User: The target is a DUF493 domain-containing protein from the Bacteroidota/Chlorobiota group: MKLKGKIKSNGIGKQAKDFNKEQVNYPITFNFKAMMDAHIDDDENKQSLAEAFNKFDIKHSYTDKKISSKGTYVSFTYKITIVSKQIMNEFYAHLKTVNGLKFAL

The starting antibody Fv: VH: EVQLQQPGPVLVKPGASVRMSCKASGYSLPIYFFNWVKQSHGKSLEWIGIISPILGLAKYNQKFKGKATLTVDTSSSTAYMELNSLTSEDSAVYYCTRTNVFLGTNTLLPYWGQGTSVTVSS VL: DVVLTQTPLSLPVNIGDQASISCKSTKSLLYDKDLYLLDWYLQKPGQSPQLLIYLVEWRFSGVPDRFSGSGSGTDFTLKISRVEAEDLGVYYCFQALFPPTFGSGTKLEIK

A model of the two together, with the target as the first chain:
């Protein structure tokens, strides 16, 4: 899988063992925002995100789209539900491989 | 929602050390970092450093190397900063922030504690 | 170190005025194509800083659309189309493409 556009880190961003020891109530539903390369058409970008969600059986619904001022990037927002800490960790690690993904919040 | 709890104001003598906490609560994403920021009265913000509880590694602004020590207690989701050899120049409000890191930058600082005011007085 | 210089240092306004704040970096903040790592924070009186704008132009959740950001390279601008009382405080730009630094600050205050 090809990752386009490397995201630079300030030296701390390695894959982590789970040290979030607070009680976190799963399942968790939240807004997931992904900034994608707008050179890739919307349907392809949405398919790439859907494939990532489906790989981990993540319930998701598309809610919003915004385009950057120069049209270079497009942000897609989904309401997603993650059912466990393990799925959360695996999903976020997998995002590094999603084609066209530049940033996620 | 992430909440960051910091202790209230402290008054300390020159030459002493102070250790302040930052307790995270609420929902946590799988990869997050604690940052610390200094604000001297009436002045701009200065980034002190960042710590990854997972990697156990801290990085510091060069100005604060030897002054600040960052640690974390993973069992309680609490970050700590110790300032040593205090002088009046260390009097400031100290914020902890938590990065909601995903892909690339770990510098977005959406969640801030209320700050701990440190006053160094002889 | 990368220095972020903001102008003006103080910006007196009336409610309803348009406001514009400049941030200039000593180095290009280009990360990818035309993606620049420059963020804006507001510190209201007596409060902690809060994130307004990330990556030059993207409003953080809950930030009103009267706030907008623009810029490229080393030159960035935050605009408020119509200032409201809740917008008063000190605005800081911020970068962490290099070792993280905050801008000098711009105080938005009533004339």
């Amino acid at each position: 899988m090809k990752l386009k556009g490397k995201i630079k880190s300030n030296g701390i961003g390695k894959q982590a063992k789970d040290f979030n020891k607070e009680q976190v109530n799963y399942p968790i539903t939240f807004n997931f925002k992904a900034m994608m390369d707008a050179h890739i058409d919307d349907d392809e970008n949405k398919q790439s995100l859907a494939e990532a969600f489906n790989k981990f059986d993540i319930k998701h619904s598309y809610t919003d789209k915004k385009i950057s001022s120069k049209g270079t990037y497009v942000s897609f927002t989904y309401k997603i539900t993650i059912v466990s800490k393990q799925i959360m960790n695996e999903f976020y690690a997998h995002l590094k491989t999603v084609n066209g993904l530049k940033f996620a919040l | 929602e992430v909440q960051l709890q910091q202790p209230g104001p402290v008054l300390v003598k020159p030459g002493a050390s102070v250790r302040m906490s930052c307790k995270a609560s609420g929902y946590s994403l799988p990869i997050y970092f604690f940052n610390w920021v200094k604000q001297s009265h009436g002045k701009s913000l200065e980034w002190i450093g960042i710590i990854s509880p997972i990697l156990g590694l801290a990085k510091y602004n060069q100005k604060f190397k030897g002054k600040a020590t960052l640690t974390v207690d993973t069992s309680s989701s609490t970050a700590y900063m110790e300032l040593n050899s205090l002088t009046s120049e260390d009097s400031a409000v100290y914020y902890c922030t938590r990065t909601n890191v995903f892909l690339g930058t770990n510098t977005l600082l959406p969640y801030w504690g209320q700050g701990t005011s440190v006053t160094v007085s002889s | 170190d990368v220095v972020l210089t903001q102008t003006p240092l103080s910006l007196p306004v009336n409610i309803g005025d348009q406001a514009s704040i400049s941030c200039k970096s000593t180095k290009s903040l280009l990360y990818d194509k035309d993606l620049y790592l420059l963020d804006w924070y507001l510190q209201k009186p007596g409060q902690s800083p809060q994130l307004l704008i990330y990556l030059v132009e993207w409003r953080f959740s809950g930030v009103p659309d009267r706030f907008s950001g623009s810029g490229s390279g080393t030159d960035f601008t935050l605009k408020i189309s119509r200032v409201e009382a809740e917008d008063l405080g000190v605005y800081y730009c911020f970068q962490a493409l290099f070792p993280p630094t905050f801008g000098s600050g711009t105080k938005l205050e009533i004339k």

How does it sit?

Advisor: Numbering each chain sequentially, the heavy chain (HC) meets the target's N-terminal stretch and the helix bearing M88 and Y92. The light chain (LC) covers target strand residues M35, Y73, F103 and L105 and the S68–T72 loop. All structures and binding effects here are computed, not measured.

User: How does LC E57S affect binding?

Advisor: Very negatively, the predictions say. LC E57 rests against target S68 and S69, hydrogen-bonding to the latter's side chain and backbone. Serine probably cannot reach, and no reliable pose emerges.

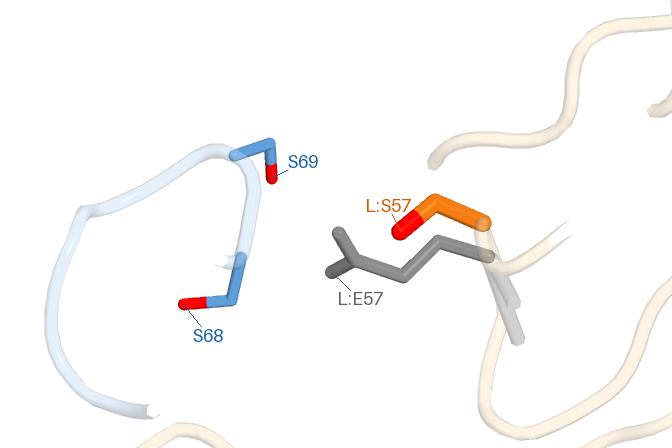
LC E57S near target S68 and S69, with the old side chain gray, the new orange and the target blue. These views use one predicted model apiece and draw its polar contacts as dashes; a bond that most other predictions lack is treated as absent in the text.

User: Where does HC P53V + LC E57D rank against the best so far?

Advisor: Below that incumbent in predicted binding. HC V53 still touches target F19. The shorter LC D57 keeps one hydrogen bond to target S69 but loses the backbone bond and the S68 contact. Either mutation could be responsible.

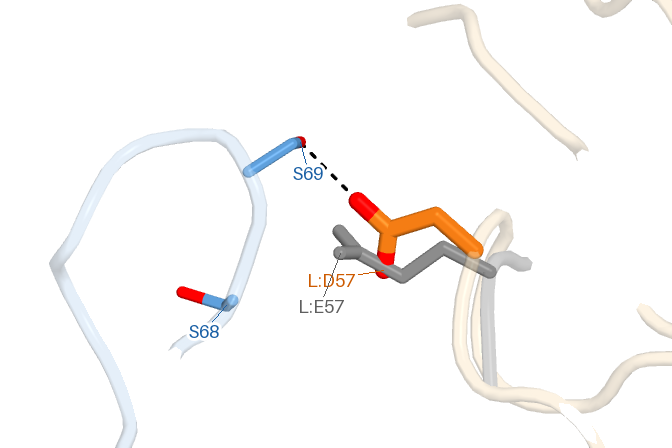
LC E57D with target S68 and S69.

User: Is LC L35K better, worse or the same?

Advisor: Far worse, as modelled, with no dependable placement. LC L35 lies against target M35 and Y73, a greasy patch where burying a charge is probably costly.

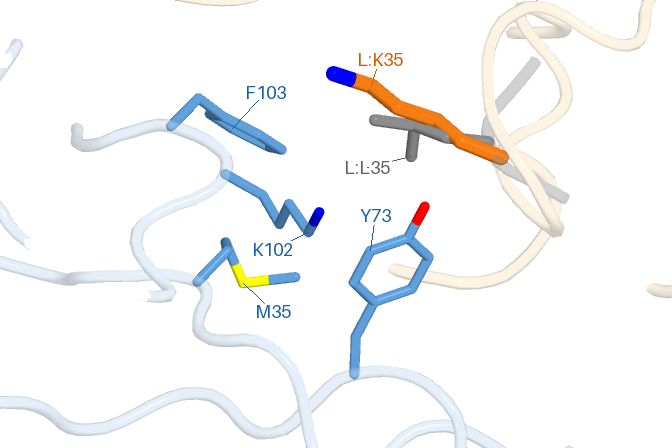
LC L35K with target M35, Y73, K102 and F103.

User: Does LC Y54V make the binder less sticky?

Advisor: Yes, less sticky in the prediction. This framework tyrosine covers target F103 and L105. Valine, apparently too short, makes no lasting contact, and the pose shifts.

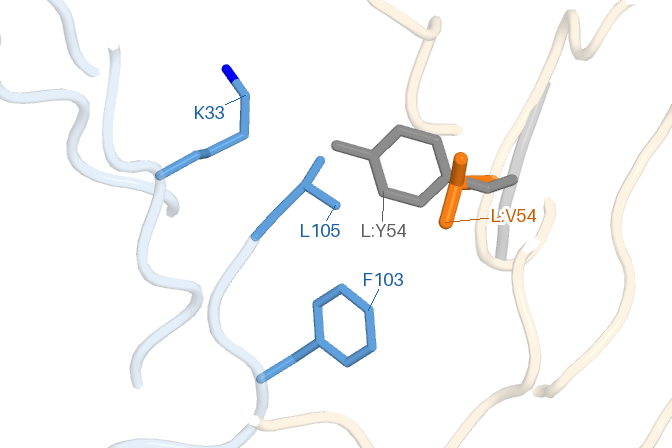
LC Y54V with target K33, F103 and L105.

User: What is the impact of HC G26N + LC L35F?

Advisor: Negative, most likely. HC 26 only grazes the target either way. LC F35 keeps target Y73 but trades target M35 for K102, and LC D32 loses its hydrogen bonds to target Y73. The rigid ring may fit poorly, though neither mutation is isolated.

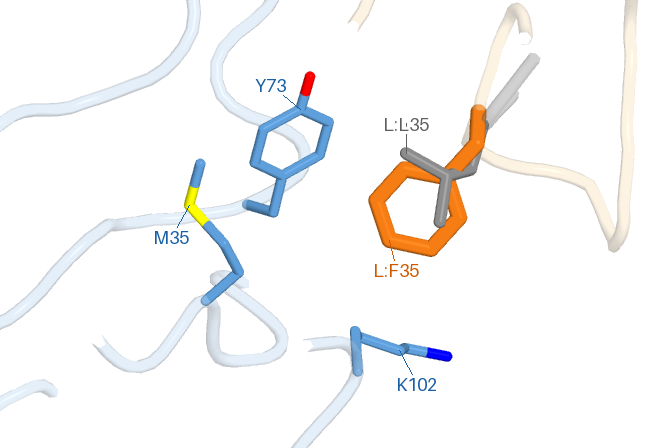
LC L35F with target M35, Y73 and K102.

User: How does LC W58S rank?

Advisor: Far below the incumbent, computationally, with no trustworthy pose. The tryptophan in CDR-L2 spans target M35, K66, S68 and S75, a surface serine presumably cannot cover.

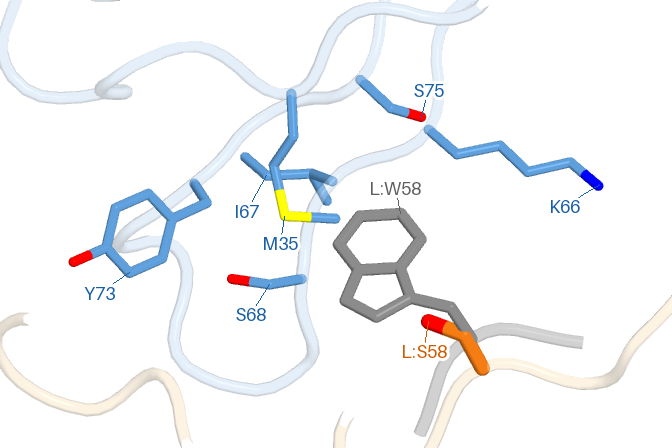
LC W58S with target M35, K66, S68 and S75.

User: Is HC T105L + LC Y31E + LC D34V better or worse?

Advisor: Much worse, by prediction. HC T105 and LC Y31 hydrogen-bond to the backbone of target K8, and LC D34 to target T72, a bond valine's side chain cannot make. The candidate has no credible pose, and blame cannot be divided.

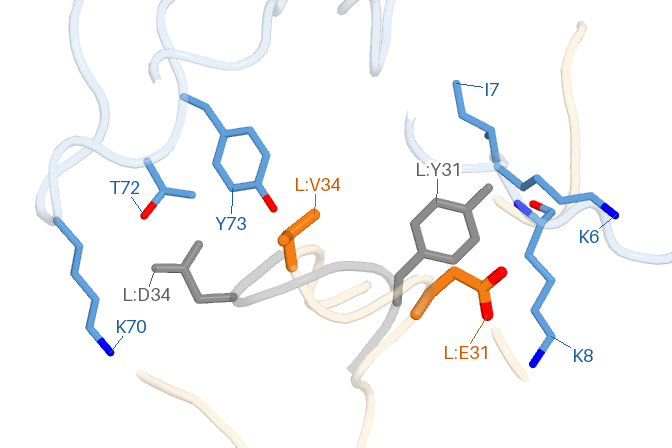
LC D34V and Y31E laid onto the earlier pose, near target K8 and T72.

User: Does HC I50V + LC Y54G reduce stickiness?

Advisor: Yes, it is expected to be far less sticky, and its placement is uncertain. Valine trims the side chain meeting target I12, while glycine removes the ring over target F103 and L105. That echoes LC Y54V, though both mutations may contribute.

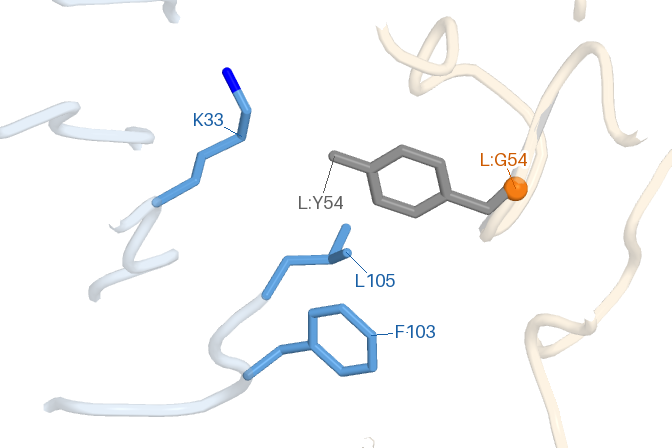
LC Y54G laid onto the earlier pose, near target F103 and L105.

User: What does LC D32E + LC L35M do to binding?

Advisor: The predicted effect is positive, making this the new incumbent. LC E32 keeps a hydrogen bond to target Y73 and the salt bridge to target K102. The backbone bond to Y73 passes to LC K33, which loses its salt bridge to target D37. LC M35 retains the contacts with target M35 and Y73. Longer, flexible side chains may settle better here, but the credit is shared.

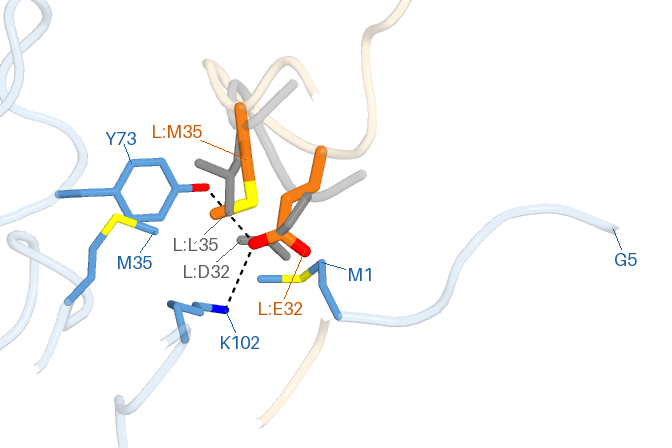
LC D32E and L35M with target M35, Y73 and K102.

User: Where does LC Y31H + LC P99G rank?

Advisor: Far below the new incumbent in modelled binding. LC Y31 now leans on target K2 and K4, whereas histidine finds no steady partner. LC 99 makes no lasting contact either way, though glycine could loosen CDR-L3.

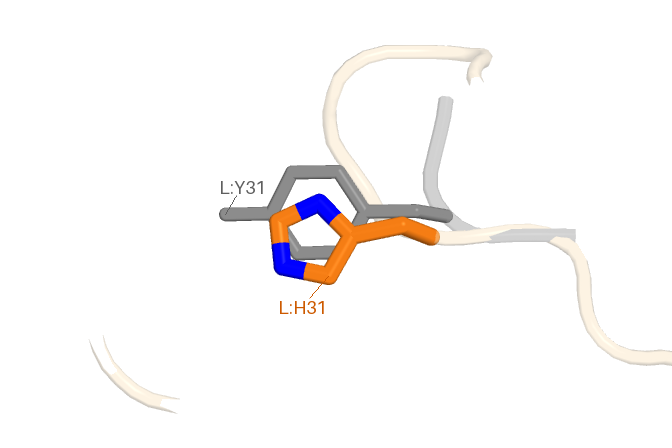
LC Y31H, with the old binder laid onto the new pose and no target residue close enough to draw.

User: Is HC Y32D + LC D34E an improvement, a setback or neither?

Advisor: A predicted setback. HC Y32 touches target F19 and hydrogen-bonds to the backbone of target N20, while aspartate does neither. LC E34 preserves the contacts with target K70 and T72, so suspicion leans toward the HC mutation.

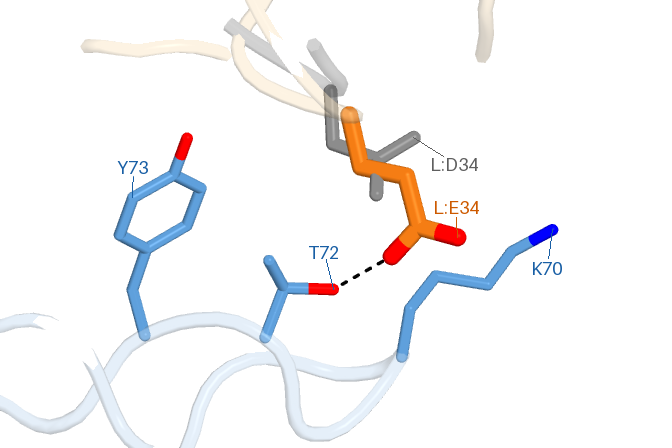
LC D34E with target K70, T72 and Y73.

User: Is HC G104I + LC Y31D less sticky?

Advisor: Yes, far less in the model, with no convincing pose. HC G104 only brushes target K102, but isoleucine could crowd or strain CDR-H3. Aspartate removes the LC ring lying against target K2 and K4. Their effects cannot be separated.

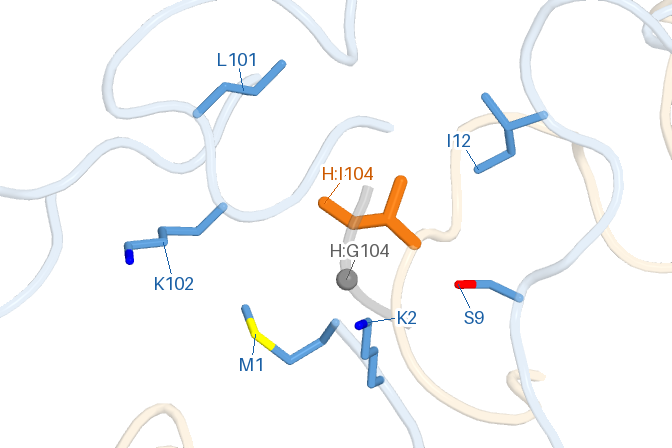
HC G104I laid onto the earlier pose, near target K2, L101 and K102.

User: What impact does HC Y32F have?

Advisor: Positive, most likely, so it joins the incumbent. Phenylalanine gives up target F19 and N20 without a steady replacement. As the pose shifts, HC L29 gains target F30 and LC F60 gains target L105, while other contacts disappear. The contacts do not clearly explain the gain, but losing target N20 alone seems not to explain the aspartate candidate's decline.

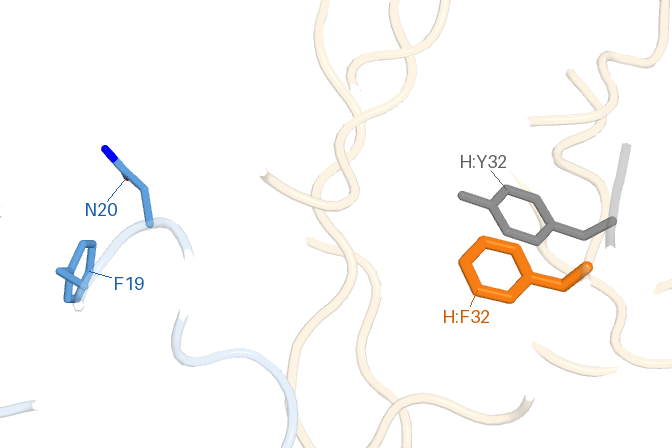
HC Y32F with target F19 and N20.

User: How does HC V101M + LC E57Q rank?

Advisor: Far below the incumbent, by computation. HC V101 sits against target F103, whereas methionine merely skims target A104. LC Q57 keeps both hydrogen bonds to target S69, though it fits that residue less closely. Lost hydrophobic contact or lost charge could be responsible.

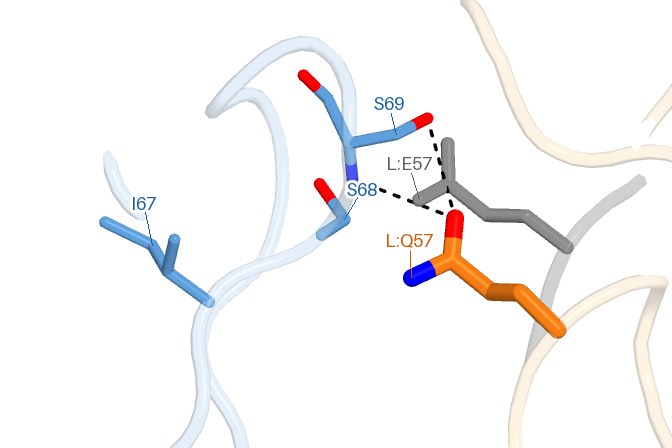
LC E57Q with target I67, S68 and S69.

User: Is HC I31H + LC E57L + LC W58L better or worse?

Advisor: Far worse in the prediction, with no settled pose. HC I31 has no steady contact to lose. The LC leucines remove the side-chain hydrogen bonding to target S69 and the broad ring over target M35, which seems the likelier cause.

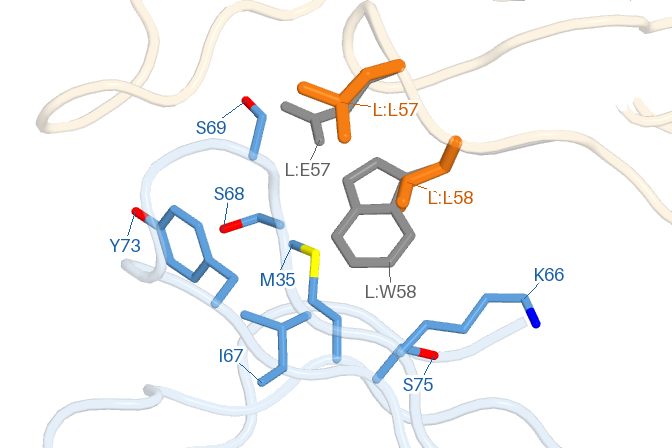
LC W58L and E57L laid onto the earlier pose, near target M35, K66 and S69.

User: Does HC S28G + HC P30S + LC L37Y lose stickiness?

Advisor: No, it is predicted to be stickier and becomes the incumbent. HC G28 drops a backbone hydrogen bond to target Y26. HC S30 exchanges proline's contacts with target M88 and Y92 for a hydrogen bond to target N89. Meanwhile HC Y27 reaches target M88, and HC I31 reaches target N89 and Y92. LC 37, previously without steady contact, now grazes target F103. A more flexible CDR-H1 may settle better against the helix, but no mutation is isolated.

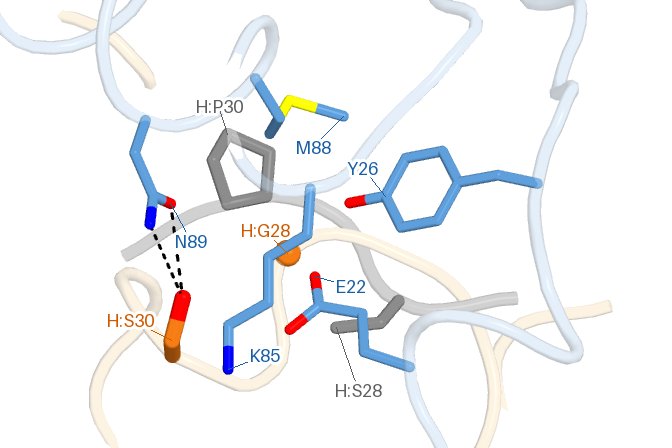
HC P30S and S28G near target Y26, M88 and N89, with the old binder laid onto the new pose.

User: How does HC L29I + LC E57I + LC W58P affect binding?

Advisor: Very negatively, most likely, and no reliable pose results. HC L29 touches target E22, and isoleucine changes its branching. The LC pair removes the glutamate bonded to target S69 and the tryptophan beside it, and proline may also distort CDR-L2.

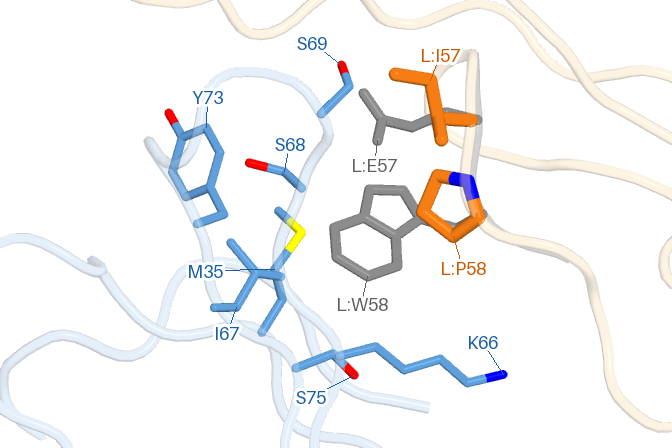
LC W58P and E57I laid onto the earlier pose, near target M35, K66 and S69.

User: Which design is best overall, and what does this target want?

Advisor: The best combines HC S28G + HC P30S + HC Y32F + LC D32E + LC L35M + LC L37Y. It has a confidently modelled interface and is predicted to bind far better than the start.

Its sequence: VH: EVQLQQPGPVLVKPGASVRMSCKASGYGLSIFFFNWVKQSHGKSLEWIGIISPILGLAKYNQKFKGKATLTVDTSSSTAYMELNSLTSEDSAVYYCTRTNVFLGTNTLLPYWGQGTSVTVSS VL: DVVLTQTPLSLPVNIGDQASISCKSTKSLLYEKDMYYLDWYLQKPGQSPQLLIYLVEWRFSGVPDRFSGSGSGTDFTLKISRVEAEDLGVYYCFQALFPPTFGSGTKLEIK

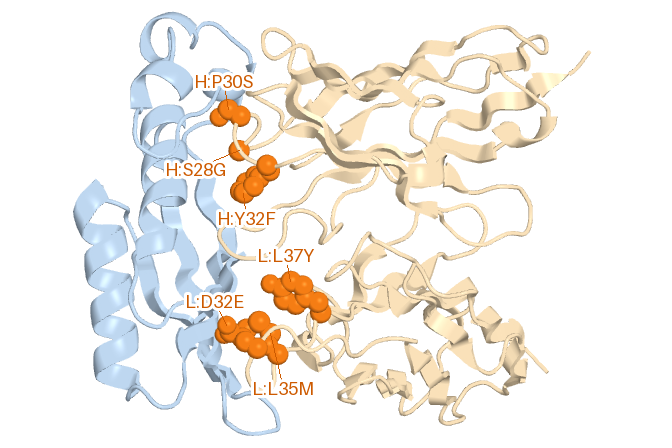
The final complex, with the target pale blue, the binder pale orange and changed side chains as orange spheres.

The predictions favor large aromatics at LC 54, over target F103 and L105, and LC 58, over target M35 and K66. They favor glutamate at LC 57 for target S69, and a flexible, nonpolar LC 35 against target M35 and Y73. Nearby, acidic LC E32 and D34 pair with target K102 and K70.

In the final model, HC F102 nestles among target F30, F32, F91, Y92 and L95, and both it and HC L103 make backbone hydrogen bonds with target A104, although neither is varied. The favored CDR-H1 offers serine at HC 30 to target N89, and nonpolar HC I31 and F32 to target Y92.

The predictions argue against shrinking LC Y54 or W58, shortening LC E57, or putting lysine at LC 35. Replacing LC Y31 also fares badly, though only ever alongside other mutations.